Editing a nanobody against a beta-hydroxyacyl-ACP dehydratase

The binder covers a patch of beta strands and neighbouring loops on a beta-hydroxyacyl-ACP dehydratase from Companilactobacillus, where hydrophobic side chains lie among charged ones. The binder is a nanobody, and numbering runs sequentially along each chain.

Target sequence: MTTKPENLIPQRYPFEFIDKFVRVEAGVEASAIKLISINEWFFSQDNPNNLIVPRPFVIEMMAQTGVGAILSLHEGENLNVFFGGIRNAMFFKDIVPGDVLNITVKMKKIKGKVGLGSGIVLRNEVVICKADLIFIIEG

Starting nanobody: DVQLVESGGGLVQPGGSLRLSCAASESASNVLYEAWYRQGPGEQRELVAVILDSGRTGYADSVKGRFTISRDNAKNMVYLLMSNLRPEDTAVYYCNRDGRDPWGQGTQVTVSS

All structures and binding outcomes here come from computation, not measurement. Each trial is compared with the template, the best design so far, initially the starting nanobody. Edited positions always belong to the binder.

Trial 1 makes Y33M/D53Y. Y33, in CDR1, rests against target I120, and D53, in CDR2, forms a salt bridge with target K106 near the like-charged E29. The variant is likely a far poorer binder than the template. The model cannot place it confidently, so losing either the aromatic packing or the salt bridge could be responsible.

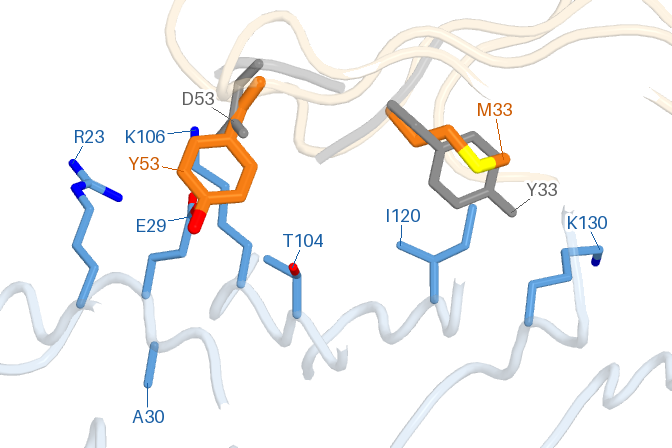
Y33M/D53Y on the template's pose near target E29, K106 and I120, with old side chains gray, new ones orange and target residues blue. Throughout, dashed lines are the polar contacts of just the one model drawn; the text goes by what most predictions agree on, which may be fewer bonds.

Trial 2 makes D53R/T57A, reversing the charge facing target K106 and removing a CDR2 hydroxyl at a position hydrogen-bonded to target E125. By the model's reckoning, this is a much weaker binder. No reliable pose emerges. Arginine could repel K106, though the missing threonine may also matter.

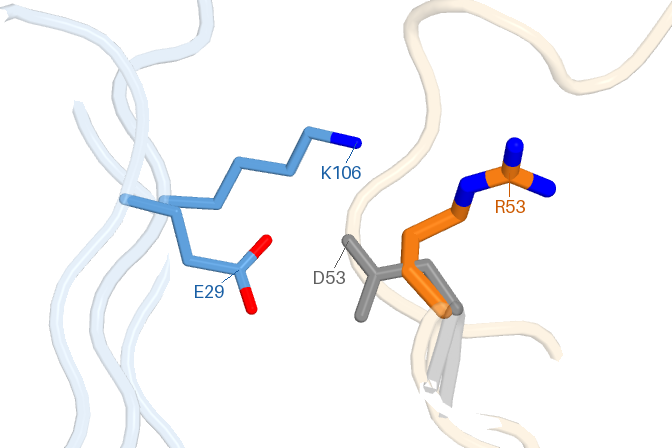
D53R on the template's pose, with target E29 and K106.

Trial 3 makes D53G/R56W. D53 pairs with target K106, while R56, also in CDR2, lies against target N102 and L122. The predicted interaction loses much of its strength, and the binder's position is uncertain. Three different replacements of D53 have now fared badly, suggesting that its salt bridge matters, although each came with a second edit.

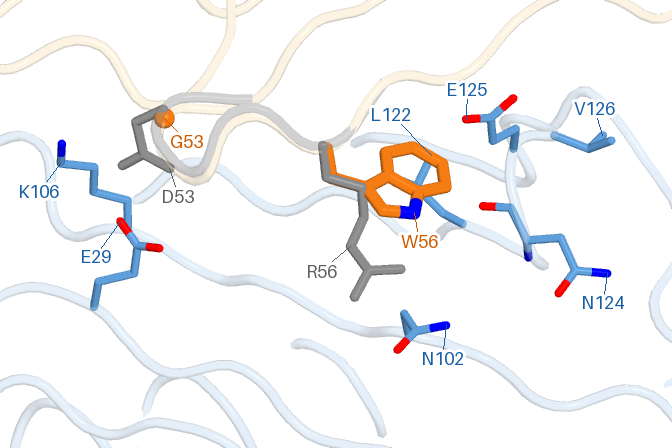
D53G/R56W on the template's pose, with target N102, K106 and L122.

Trial 4 makes T57R alone, replacing the threonine that hydrogen-bonds to target E125. Affinity will probably increase. R57 forms a salt bridge with E125, and a long, positive side chain plausibly suits this acidic loop residue better than a short, neutral one. T57R enters the template.

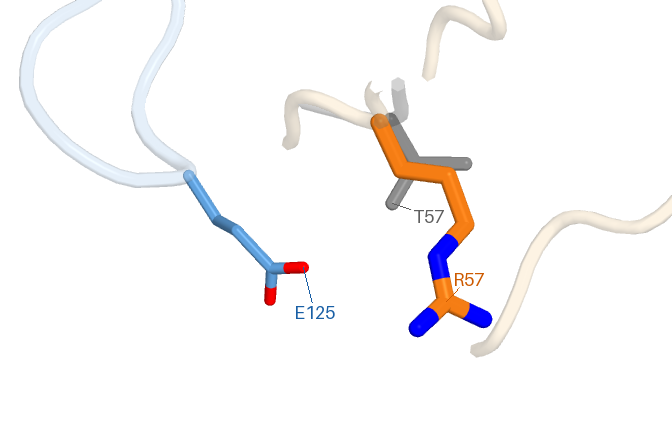
T57R beside target E125.

Trial 5 makes V31Y/L52V. V31, in CDR1, has a backbone hydrogen bond to target K106, and L52, in CDR2, sits against target I120 and L122. According to the prediction, the variant binds far worse. Y31 keeps its bond, but V52 scarcely reaches its partners. The pose shifts, costing binder Y59 its backbone bond to target V127 and binder N30 and D98 their links to target K108. Valine may be too short, though tyrosine could share the blame.

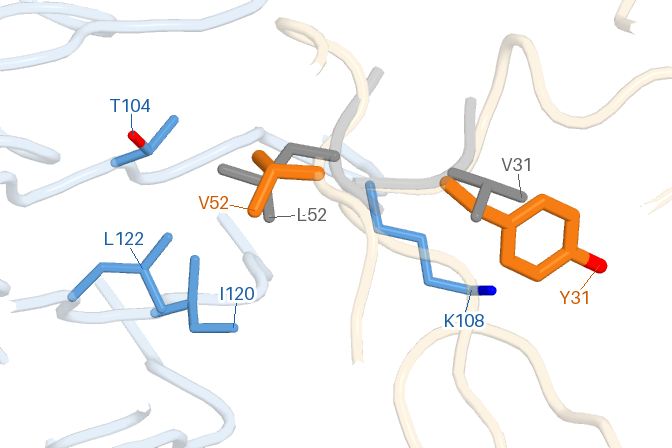
V31Y/L52V with target K108, I120 and L122.

Trial 6 makes L32M/V50I. L32, in CDR1, nestles among target T104, K106, S118, G119 and I120, while V50, in CDR2, touches target I120 and V127. The result is likely a far poorer binder, with no dependable pose. Both edits stay hydrophobic, so shape may matter here as well as chemistry.

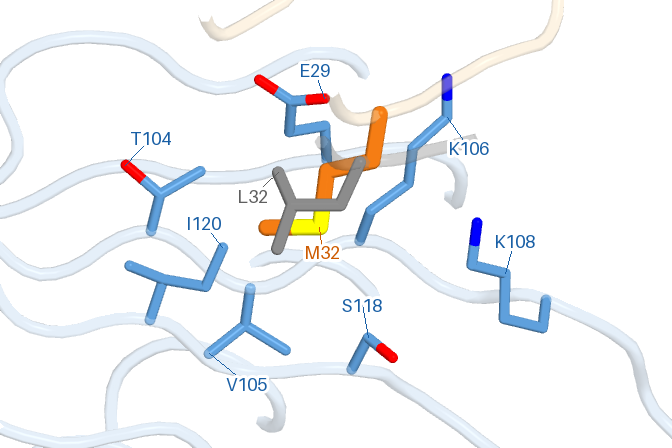
L32M with target T104, K106, S118 and I120.

Trial 7 combines V31Y/L32M, at the backbone link to target K106 and the leucine beside it. The model rates this a much weaker binder. Both residues keep their partners, and binder L47 gains target K130, but binder Y33 leaves I120, N30 loses its bond to K108, and R100 loses its bond to S118. The pair seems to disturb its neighbours, and neither edit is isolated.

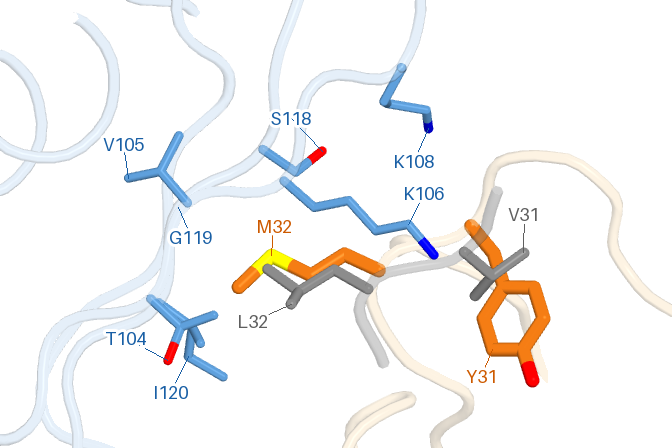
V31Y/L32M with target T104, K106, S118 and I120.

Trial 8 makes S54D/Y59F in CDR2. S54 has no lasting target contact, while Y59 leans on target E125 and pairs backbone to backbone with E125 and V127. The modelled interaction gains strength. D54 forms a salt bridge with target R23, despite nearby E29, and F59 keeps tyrosine's contacts. Binder R56 trades its packing for a hydrogen bond to target T104, and binder D98 gains one to S118. The new charge pair is a plausible cause, but the edits come together, and both enter the template.

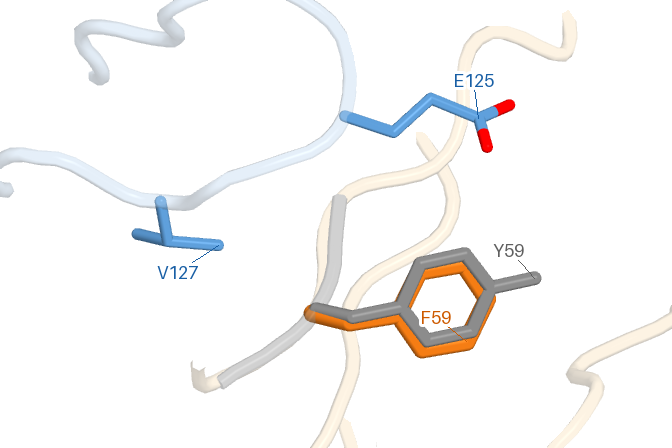
Y59F beside target E125 and V127.

Trial 9 makes F59W/R100K. F59 lies along target E125 and V127. R100, in CDR3, rests on target K108, forms a salt bridge with D132 and hydrogen-bonds to G117 and S118. Affinity will probably fall sharply. W59 keeps its contacts and K100 keeps the bridge, but the bonds to G117 and S118 vanish, as does binder R57's bridge to E125. Lysine may lack arginine's capacity for several bonds at once, or tryptophan may unsettle CDR2.

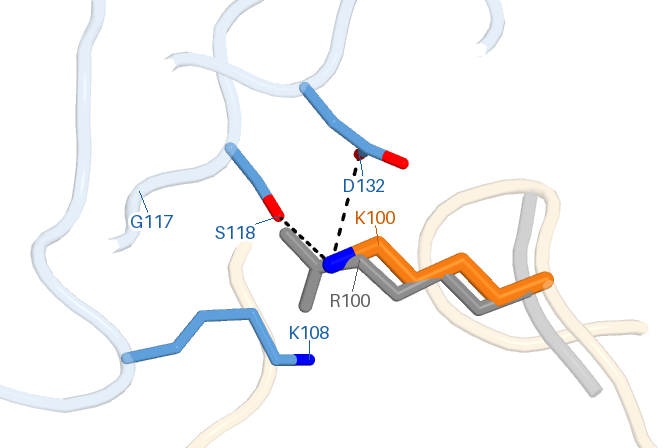
R100K with target K108, G117, S118 and D132.

Trial 10 makes S29D/G99L. S29, in CDR1, only brushes target K106, as G99, in CDR3, does target K130. The variant is predicted to bind worse. D29 gains a backbone bond to K106, L99 settles against K108 and D132, and binder D98 pairs with K108. These added contacts do not explain the decline.

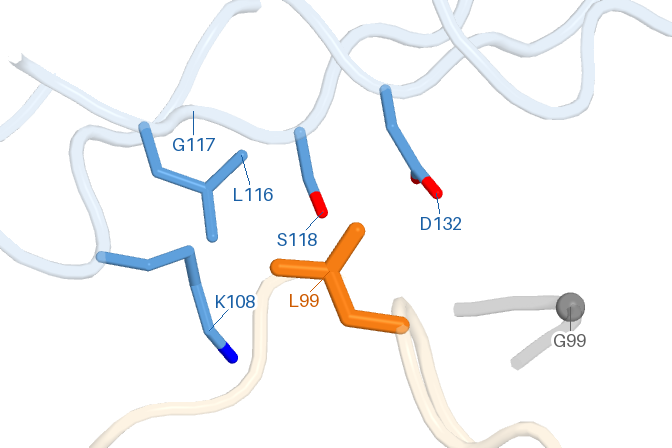
G99L with target K108, S118 and D132, the template laid onto the variant's pose.

Trial 11 makes D98Y alone, replacing the CDR3 aspartate that hydrogen-bonds to target S118. This is likely a far poorer binder, and the model finds no convincing placement. A bulky, neutral ring probably fits badly where an acid sat near S118 and the positive K108.

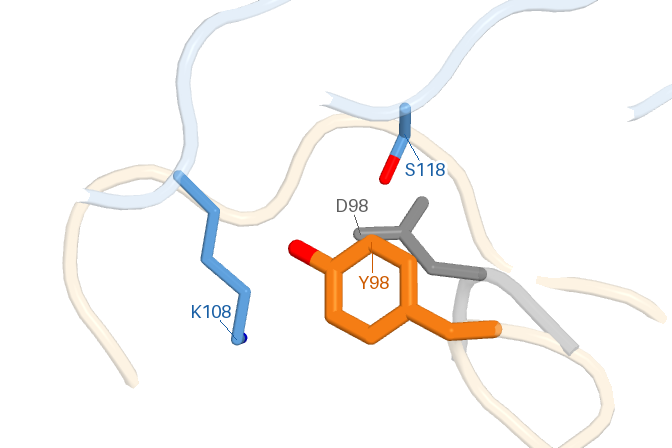
D98Y on the template's pose, with target K108 and S118.

Trial 12 makes D54N/F59Y, neutralising the partner of target R23 and restoring tyrosine beside target E125 and V127. By the model's reckoning, binding is much weaker. N54 merely grazes T104, Y59 lacks the backbone bond to V127, and binder R56 and D98 lose their bonds to T104 and S118. This fits a role for the charge at 54, but again the two positions change together.

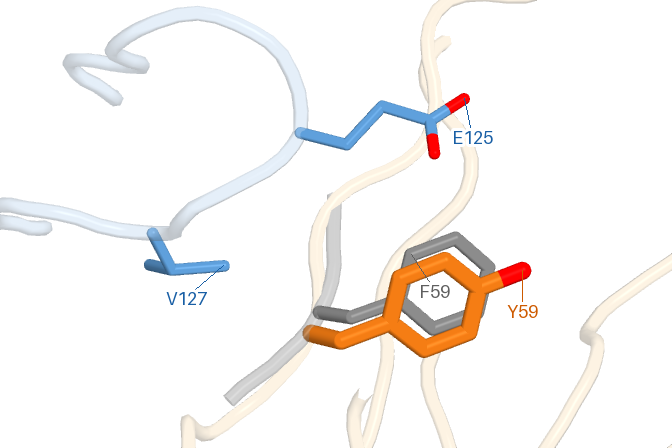
F59Y beside target E125 and V127.

Trial 13 makes L32F alone, enlarging the residue that covers target T104, K106 and S118 through I120. The predicted interaction keeps about the template's strength. F32 touches the same residues. Binder N30 and D98 gain links to target K108, while V50 loses I120 and V127, so gains and losses may cancel. The template keeps leucine.

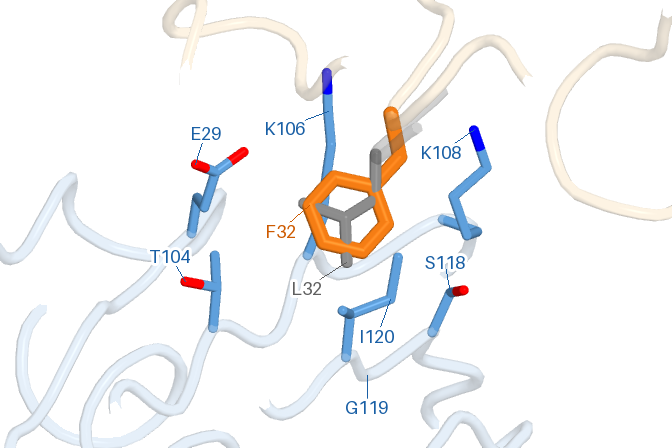
L32F with target T104, K106, S118, G119 and I120.

Trial 14 makes L32N/R57K, changing that same leucine and the arginine paired with target E125. Affinity will probably drop a long way. N32 hydrogen-bonds to S118 but gives up T104, G119 and I120, and K57 hardly reaches E125. Binder D98 and R100 also lose their bonds to S118. The new polar bonds seem a poor exchange for the lost packing and salt bridge.

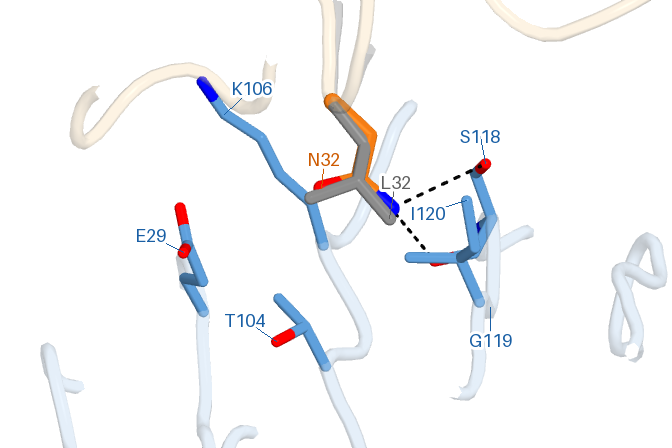
L32N with target T104, K106, S118 and I120.

Trial 15 makes N30W/L52Y. N30, in CDR1, lightly touches target K106 and K108, and L52 rests on target I120 and L122. According to the prediction, the variant binds far worse. Its pose is unresolved, and either large ring might crowd the interface.

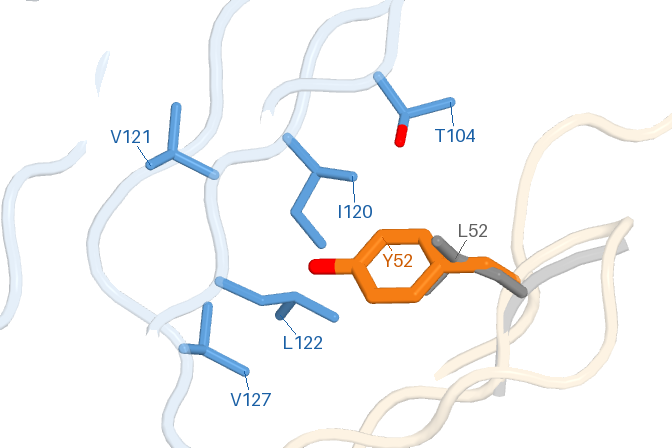
L52Y on the template's pose, with target I120, L122 and V127.

Trial 16 makes V50N/D98Y, at the valine against target I120 and V127 and the aspartate bonded to target S118. The variant is likely a far poorer binder, without a trustworthy pose. D98Y alone does the same, so this says little about asparagine at 50.

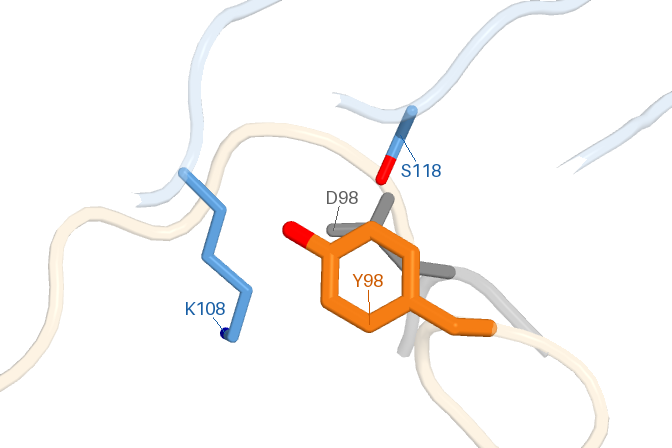
D98Y on the template's pose, with target K108 and S118.

Trial 17 makes V31D/D98E. V31 has its backbone bond to target K106, and D98 its bond to target S118. The model judges this a stronger binder. D31 and E98 both form salt bridges with target K108, E98 still bonds to S118, and binder N30 regains its backbone bond to K108, although R57's bridge to E125 lapses. Surrounding K108 with acids probably helps, though neither edit can claim the gain alone. Both enter the template.

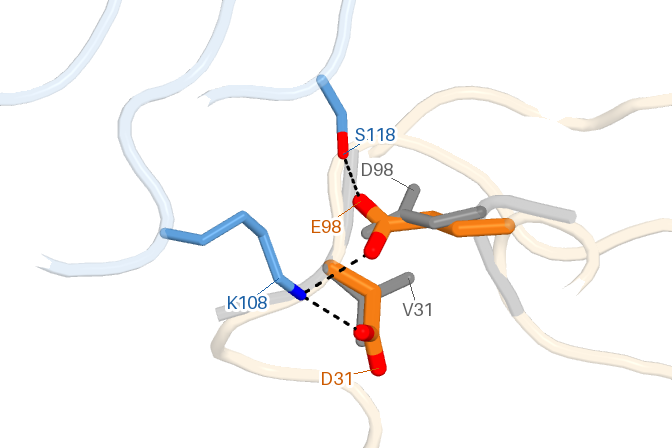
V31D/D98E with target K108 and S118.

Trial 18 makes L32R/R100Q. L32 covers the patch around target G119 and I120, and R100 bonds to target S118 and D132. The predicted interaction loses much of its strength, and no clear pose remains. Arginine at 32 would bring positive charge close to target K106, while glutamine cannot form a salt bridge with D132, and either could be costly.

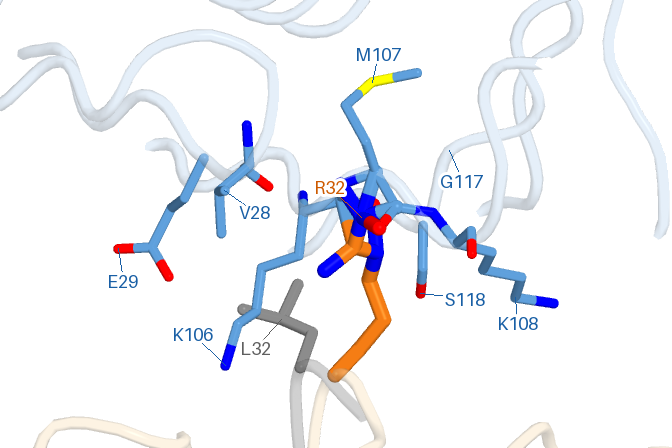
L32R with target K106, K108 and S118.

The best design overall is the trial 17 variant, carrying V31D/S54D/T57R/Y59F/D98E. It is predicted to bind far better than the starting nanobody, with a confidently modelled interface.

Final nanobody: DVQLVESGGGLVQPGGSLRLSCAASESASNDLYEAWYRQGPGEQRELVAVILDDGRRGFADSVKGRFTISRDNAKNMVYLLMSNLRPEDTAVYYCNREGRDPWGQGTQVTVSS

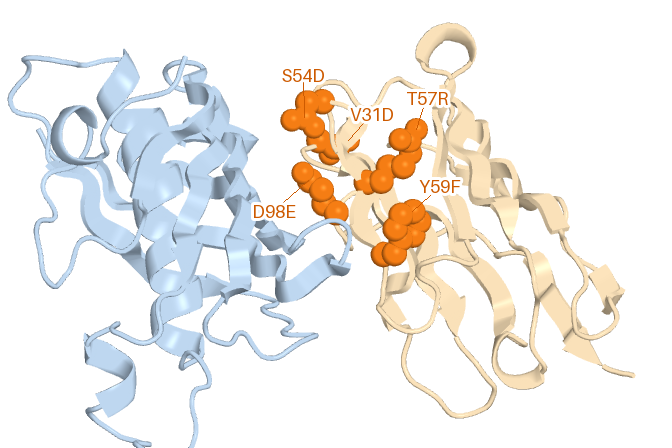
The final complex, with the target pale blue, the binder pale orange and side chains that differ from the start as orange spheres.

The predictions favor a hydrophobic core over target I120, L122 and V127, supplied by binder L32, Y33, L47, V50 and L52, with F59 pairing its backbone to target E125 and V127. Position 32 accepts leucine or phenylalanine, whereas variants with methionine, asparagine or arginine there, always alongside another edit, rank far lower.

Around that core, the predictions favor complementary charges: binder D31 and E98 for target K108, D53 for K106, D54 for R23, and R100 for D132, with framework D61 meeting K93 throughout from the starting design to the final one. Arginine is preferred to threonine at 57, although its bridge to E125 is absent from the final model. The changes to avoid are tyrosine at 98 and, on the less direct evidence of paired edits, removing the acids at 53 or 54, swapping the arginines at 57 or 100, or resizing the core residues at 50 and 52.